Reshaping a nanobody against a DM13 domain-containing protein

The target was a DM13 domain-containing protein from Candidatus Peregrinibacteria: MKKSSLLLCCTALLLTACGTGMRKQATLEERMANPLFAERYAEEMVDRMVEYAIRKDPLLEDTKKAALIEDARKEWLEKARVARKEQNKGIHGLLISINEDVKGEILYVGNTLYTDTVFDTAPGPNLHFYVTTVPDPRDVEFPDETAVDIGKLDSAYGAQAYAVPTVDDALQYQTAVLWDNDIGRLYGFAQLTK

The starting binder was this nanobody, numbered sequentially along its chain: QVQLVESGGRLVQTGGSLRLSCAASGDTSNVRIYGWFRQAPGKEREFVAAIWWNNGRTYYADSVAGRFTISRDNAKNTVALQMNSLKPEDTAIYYCAALDVVAESLGYNYWGQGTQVTVSS

Backbone model:
Amino acid sequence: MKKSSLLLCCTALLLTACGTGMRKQATLEERMANPLFAERYAEEMVDRMVEYAIRKDPLLEDTKKAALIEDARKEWLEKARVARKEQNKGIHGLLISINEDVKGEILYVGNTLYTDTVFDTAPGPNLHFYVTTVPDPRDVEFPDETAVDIGKLDSAYGAQAYAVPTVDDALQYQTAVLWDNDIGRLYGFAQLTK
Amino acid sequence: QVQLVESGGRLVQTGGSLRLSCAASGDTSNVRIYGWFRQAPGKEREFVAAIWWNNGRTYYADSVAGRFTISRDNAKNTVALQMNSLKPEDTAIYYCAALDVVAESLGYNYWGQGTQVTVSS
């Protein structure tokens, strides 16, 4: 039960996930479609390339490798700028915990709601994202008349994307809400601004 | 368009301590790294210490490791260099520098005017 049982459980979960998850994992290119993920990944790439120069890494003595590192820095810096420009087309905010622990950044751009890489929520039996025009879902009987269920959480963790249905242009979604449909519980919400 | 202003340089005795400060102003939103460099008379400018602004990771030249500490104050937008166990070899003009990752090269883009540190025997 101690180390052996814990290790076996972890191993069994990994093997089960591999066996039942025969669908392919999202590629880096596919994950880069999420602007929050893309900016974080690209900035980390740039920081790594710059770090070689700061540390005077011996790799830089090879002029071909030094050129490759500088080319990568420039390429990924541009990818970070593109990701930021895409974010600027939308609205965003940080999740606020209400009745459960939640955290992360939410971005709503075009017809898509994104979570960032550090998105984390307590799980629930039927946890869903909603968008609504109501600034604070505690001020109404949620789901309110303008609330739109945009889907059950794919995961409690990490960068994700959810399609948002096109609705009447007169409505302005300004709040993303984590709500459990089965137990009627407000987990938390993000107020979205430019 | 970042301006850097150093302060705190003065005369100290061997074994003494001194704290330098660098105030950053202007559009610092793309600055990723602040550094301290020094130049002694007749020598080339040399790296002393650097700090990554977002995560606080630090790097030190071997000659100052364990004696100097670079730190930041996000609220005041300042970078400091705490210098302990000073030696005559530490005598130099100390420059604050900033690396803006949008630059076309990995050289430090912005430099202060420098502050003189003199360590007497």

The site was a helical surface of the target, where the hydrophobic Val46, Val50, Ala53, Ile54 and Leu77 lay among the acidic Glu43, Glu44, Asp47, Glu51 and Glu70 and the basic Arg48, Arg55, Arg73, Lys74 and Arg81. Every structure and outcome here was computed, and none came from an assay. Each mutant was built on the running best, initially the starting nanobody, which had no reliable placement on the target.

The mutant with glycine in place of Val102, in the binder's CDR3 loop, looked like neither a better nor a worse predicted binder than the running best. Neither version settled into a dependable pose, so there were no contacts to compare, and the valine stayed.

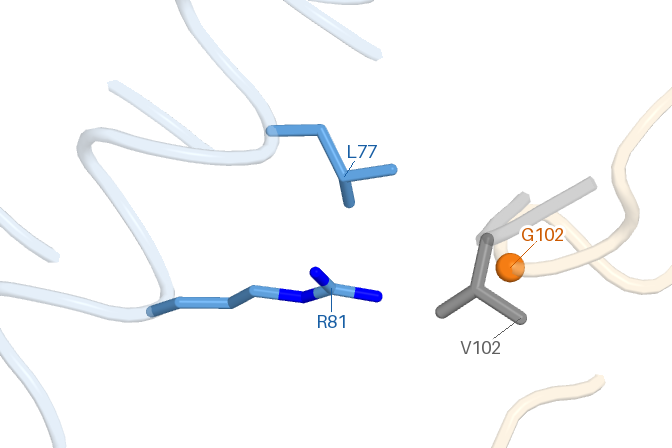
Glycine in place of binder Val102, with target Leu77 and Arg81; in the close-ups, old side chains are gray, new ones orange and target residues blue. Dashes in these pictures mark polar contacts in a single prediction; the description keeps to bonds found in a majority of the models.

Upon two swaps, phenylalanine in place of Tyr34 in CDR1 and tryptophan in place of Tyr108 in CDR3, the modelled complex formed more readily. A defined pose emerged, with Trp108 resting against the target's Ile54, while Phe34 made no consistent contact. The broad indole ring plausibly covered that hydrophobic side chain well, though this mutant alone could not divide the credit. It became the running best.

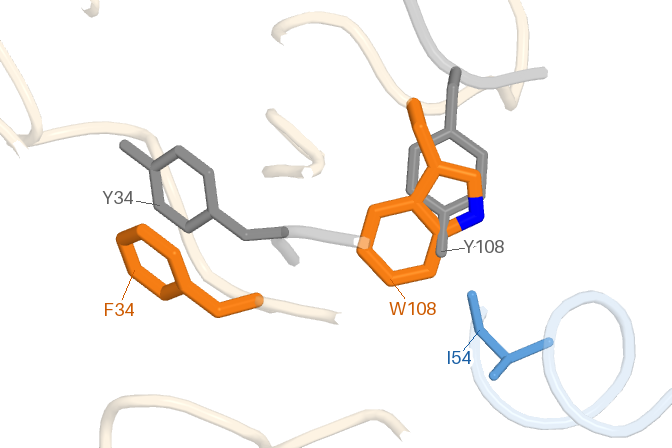
Phenylalanine in place of binder Tyr34 and tryptophan in place of Tyr108, with target Ile54.

According to the structural model, valine in place of Arg32, in CDR1, decreased binding. The arginine had lain against the target's Glu43 and formed salt bridges with both Glu43 and Asp47. Valine has neither the reach nor the charge for that, which may be why the pose became uncertain.

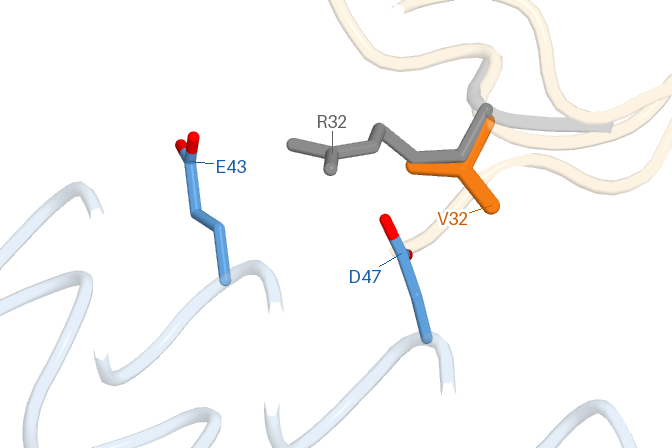
Valine in place of binder Arg32, laid onto the earlier design's pose, with target Glu43 and Asp47.

With the running best as the baseline, proline in place of Tyr59 in CDR2, together with histidine in place of Leu106 in CDR3, sharply lowered predicted affinity. Tyr59 had leaned on the target's Ile54 and Arg55, and Leu106 had nestled against Val50, Ala53 and Arg73. The mutant could not be placed reliably. Proline removes an aromatic face and can strain a backbone, while histidine brings polarity to a greasy patch, so either might have been responsible.

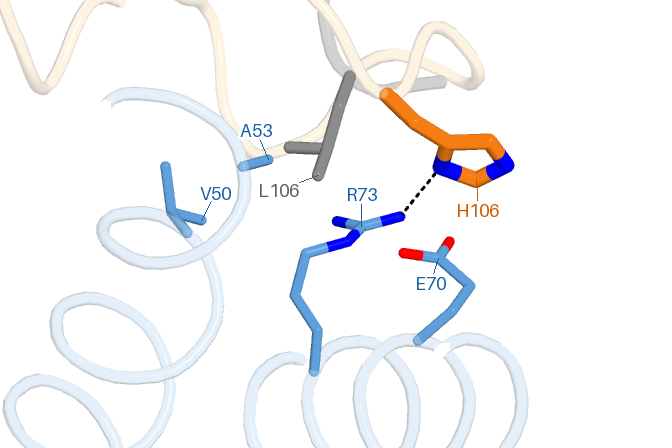
Histidine in place of binder Leu106, with target Val50, Ala53, Glu70 and Arg73.

With tyrosine back in place of Trp108, binding was expected to fall far below the running best. The tryptophan had covered the target's Ile54, and without it the defined pose disappeared. Because Phe34 was still present, this mutant showed that the earlier predicted gain needed the tryptophan, probably for its larger nonpolar surface.

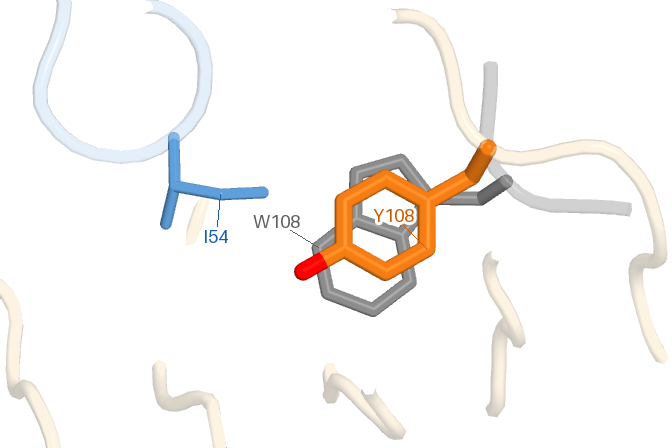
Tyrosine in place of binder Trp108, with target Ile54.

The mutant with alanine in place of Leu99 and leucine in place of Trp108, both in CDR3, looked like a worse binder in the prediction. Leu99 had touched the target's Val50, and Trp108 its Ile54. Both swaps shrank a hydrophobic side chain, and no clear pose remained. The result fitted a need for a large ring at position 108, but the two effects could not be separated.

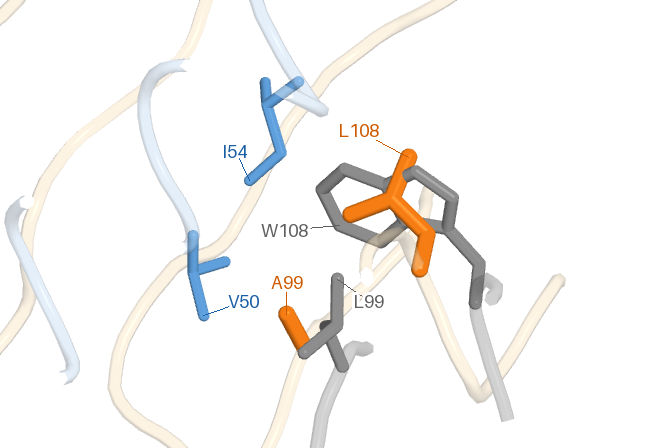
Alanine in place of binder Leu99 and leucine in place of Trp108, with target Val50 and Ile54.

Upon swapping in arginine for Leu106, the complex was predicted to form less readily. The leucine's contacts with the target's Val50, Ala53 and Arg73 gave way to an unsettled pose. A positive charge would be poorly accommodated against two nonpolar residues and another arginine, so this position appeared to prefer a hydrocarbon side chain.

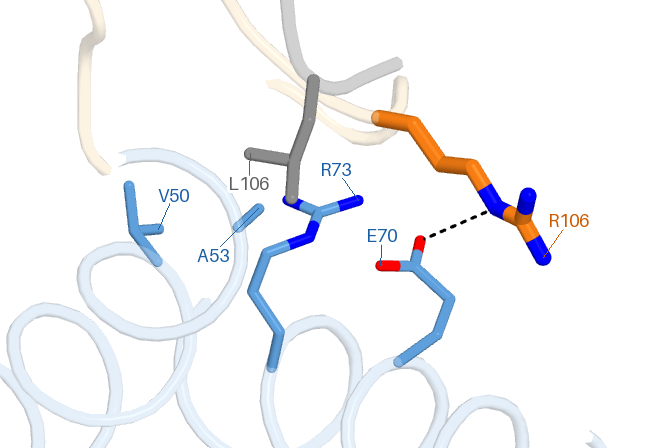
Arginine in place of binder Leu106, with target Val50, Ala53, Glu70 and Arg73.

In the structural model, glutamine in place of Tyr59 decreased binding. The tyrosine ring had offered a flat surface to the target's Ile54 and Arg55, whereas the mutant had no convincing placement. A flexible, polar amide was presumably a poor substitute for that ring.

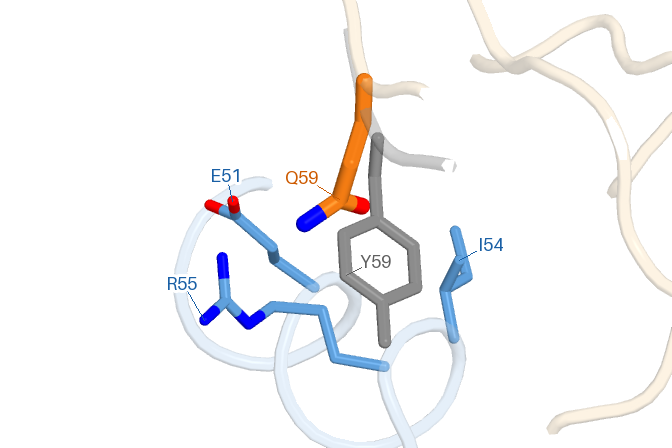
Glutamine in place of binder Tyr59, with target Glu51, Ile54 and Arg55.

Against the same baseline, glutamine in place of Arg57, in CDR2, lowered computed affinity. The arginine had been in a mixed environment, forming a salt bridge with the target's Glu51 while touching the like-charged Arg48. A neutral side chain would remove both the attraction and the repulsion. The pose became doubtful, suggesting that the salt bridge had been worth more than the repulsion cost.

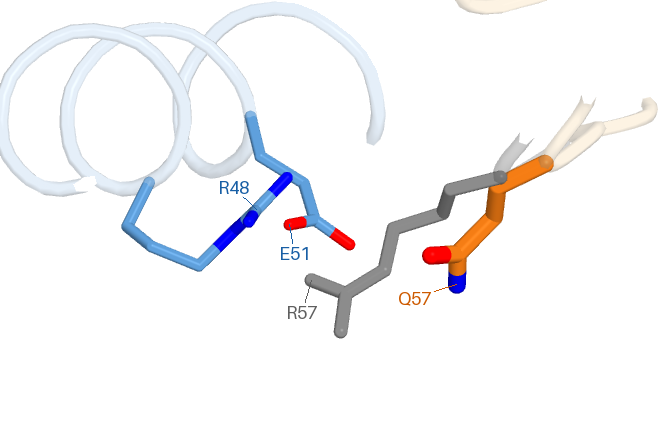
Glutamine in place of binder Arg57, with target Arg48 and Glu51.

Once valine stood in place of Tyr59 and threonine in place of Leu99, binding was expected to decrease. These shorter side chains replaced one that had reached the target's Ile54 and Arg55 and one that had reached Val50, and the model no longer found a firm pose. The blame could not be assigned, although every mutant lacking the ring at position 59 had now fared worse.

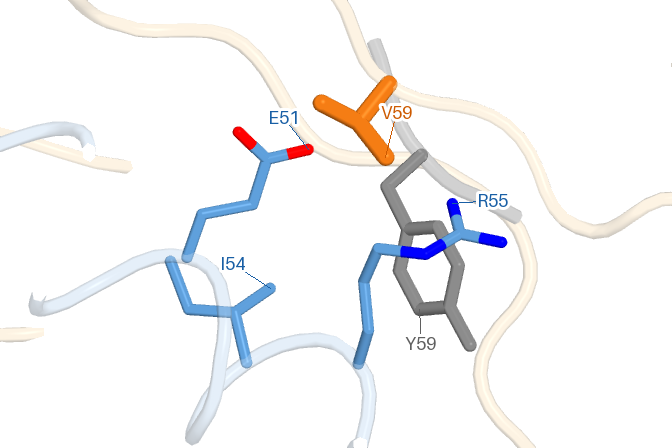
Valine in place of binder Tyr59, with target Glu51, Ile54 and Arg55.

The mutant with aspartate in place of Asn55, in CDR2, looked like a weaker predicted binder than the running best. The asparagine had only grazed the target's Glu44, so lost contact hardly explained why the pose became unreliable. Aspartate has nearly the same shape but a negative charge, which the neighbouring glutamate may have repelled.

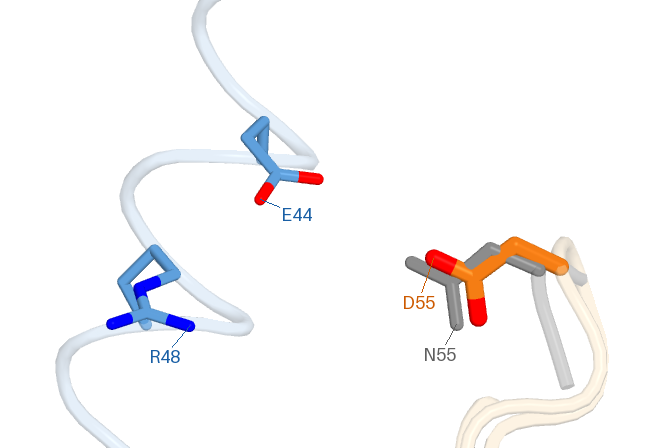
Aspartate in place of binder Asn55, with target Glu44 and Arg48.

With lysine in place of Arg32, the modelled complex formed less readily. The swap kept the positive charge that had served the target's Glu43 and Asp47, yet the pose did not hold. Arginine's flat guanidinium group can share hydrogen bonds between two carboxylates, something lysine's compact amino group probably did less well.

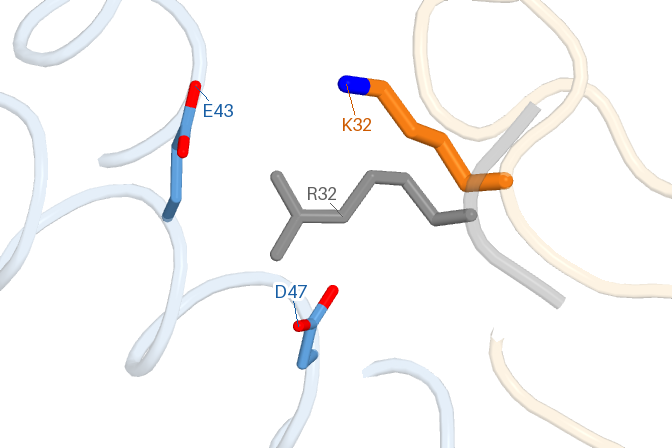
Lysine in place of binder Arg32, with target Glu43 and Asp47.

According to the model, glutamate in place of Arg57 greatly decreased binding. In principle it could have paired with the target's Arg48, but it also put an acid where the salt bridge to Glu51 had been, and no trustworthy pose resulted. Taken with the glutamine mutant, this suggested that Glu51 was the partner that mattered.

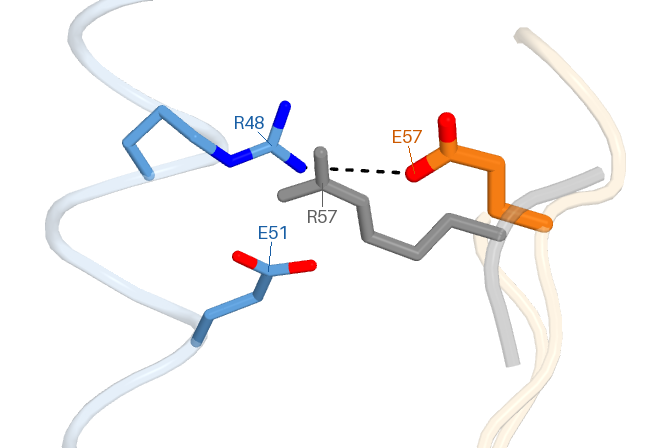
Glutamate in place of binder Arg57, with target Arg48 and Glu51.

Relative to the running best, proline in place of Leu99 raised predicted affinity. Where the leucine had touched the target's Val50, the proline met Ile54. Elsewhere, the binder's Val101 gained contact with Val50 as Ile33 lost it, Trp52 gained a hydrogen bond to the target's Glu51, and Arg32 settled against Asp47. Proline restricts the backbone and may have set CDR3 in a better-fitting shape, which the earlier alanine and threonine would not have imposed. This mutant became the running best.

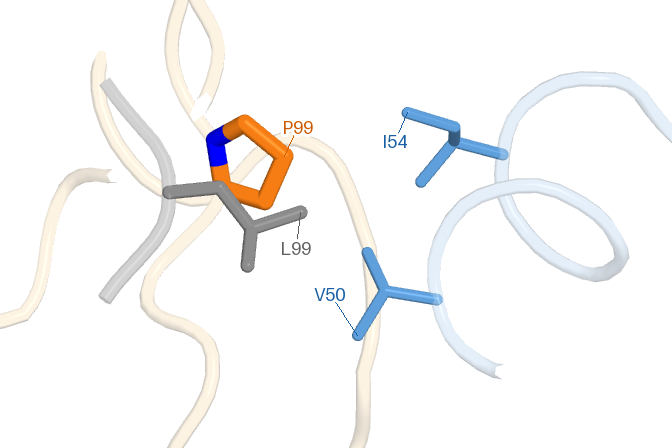
Proline in place of binder Leu99, with target Val50 and Ile54.

Once lysine stood in place of Glu104, in CDR3, binding was expected to stay about level with the running best. The glutamate's salt bridge to the target's Lys74 was lost, and the lysine merely brushed Glu70 and Arg73. That bridge apparently added little, as is common for charge pairs exposed to water. The glutamate was kept.

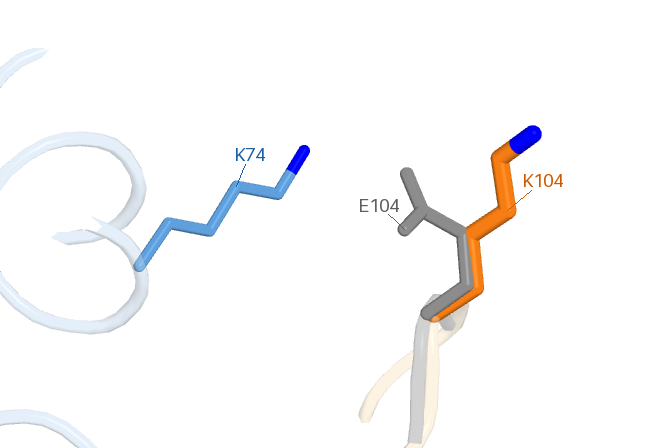
Lysine in place of binder Glu104, with target Lys74.

The mutant with lysine in place of Arg32, this time alongside Pro99, looked like a far worse binder in the prediction. Here the arginine had been lying against both Glu43 and Asp47 of the target and forming salt bridges with each. With lysine the placement was again uncertain, reinforcing the inference that charge alone was insufficient.

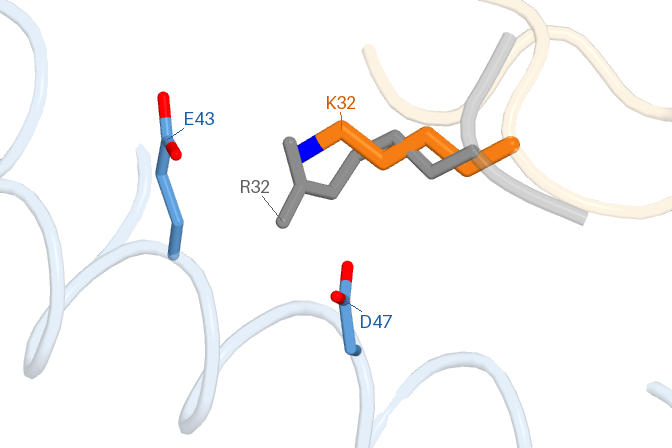
Lysine in place of binder Arg32, with target Glu43 and Asp47.

Upon swapping in aspartate for Val102, the complex was predicted to form much more readily. The aspartate kept the valine's contact with the target's Leu77 and added a salt bridge to Arg81. The binder's Asn30 also gained a hydrogen bond to Arg81, and its Val101 reached Leu77. A short acid seemed well suited to this boundary between hydrophobic and basic surface. The earlier glycine had offered no such charge, though it was tried on a binder without a settled pose. The aspartate mutant became the running best.

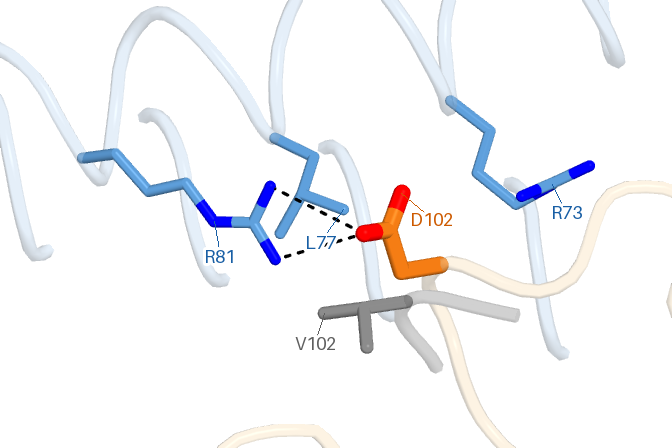
Aspartate in place of binder Val102, with target Arg73, Leu77 and Arg81.

According to the structural model, arginine in place of Val101, in CDR3, decreased binding. The valine had fitted among the target's Val46, Val50 and Leu77, with a backbone hydrogen bond to Arg73. Arginine kept that bond and the contacts with both valines, and even added salt bridges to Glu43 and Asp47. However, it lost Leu77, and the binder's Asn30 lost its bond to Arg81. The new bridges probably could not repay those losses, especially as the binder's Arg32 had already been serving the same acids.

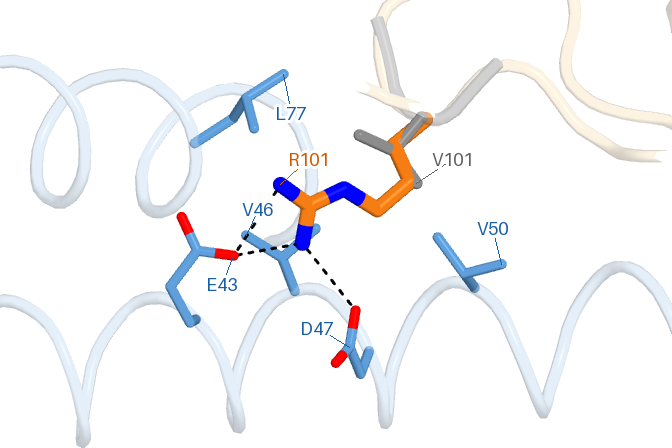
Arginine in place of binder Val101, with target Glu43, Val46, Asp47, Val50 and Leu77.

The best design overall carried Phe34, Pro99, Asp102 and Trp108. It was predicted to bind far better than the starting nanobody, although its modelled interface was only moderately certain.

Its sequence was: QVQLVESGGRLVQTGGSLRLSCAASGDTSNVRIFGWFRQAPGKEREFVAAIWWNNGRTYYADSVAGRFTISRDNAKNTVALQMNSLKPEDTAIYYCAAPDVDAESLGWNYWGQGTQVTVSS

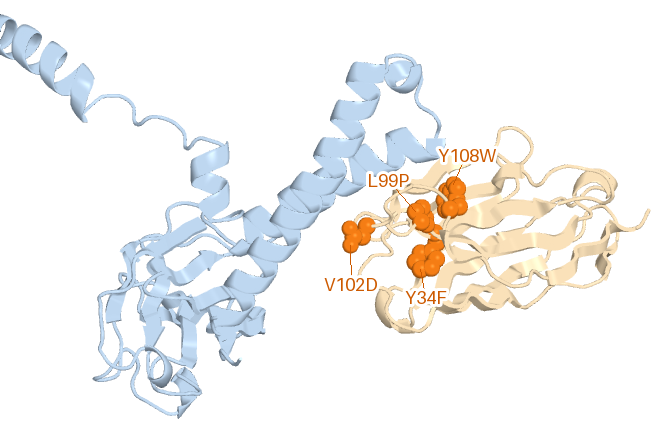
The whole final complex, with the target pale blue, the binder pale orange and the side chains that differ from the start as orange spheres.

For this target, the predictions favored a nonpolar centre. On the binder, that meant tryptophan at 108 and proline at 99 against the target's Ile54, a compact valine at 101 among Val46, Val50 and Leu77, and leucine at 106 against Val50 and Ala53, with a tyrosine ring at 59 beside Arg55. Around that centre, they favored matched charges: arginine at 32 for the target's Glu43 and Asp47, arginine at 57 for Glu51, and aspartate at 102 for Arg81. The charge at binder position 104 mattered little. They argued against shrinking the aromatics at 59 and 108, putting arginine at 101 or 106, placing acids at 55 or 57, and treating lysine as a stand-in for Arg32.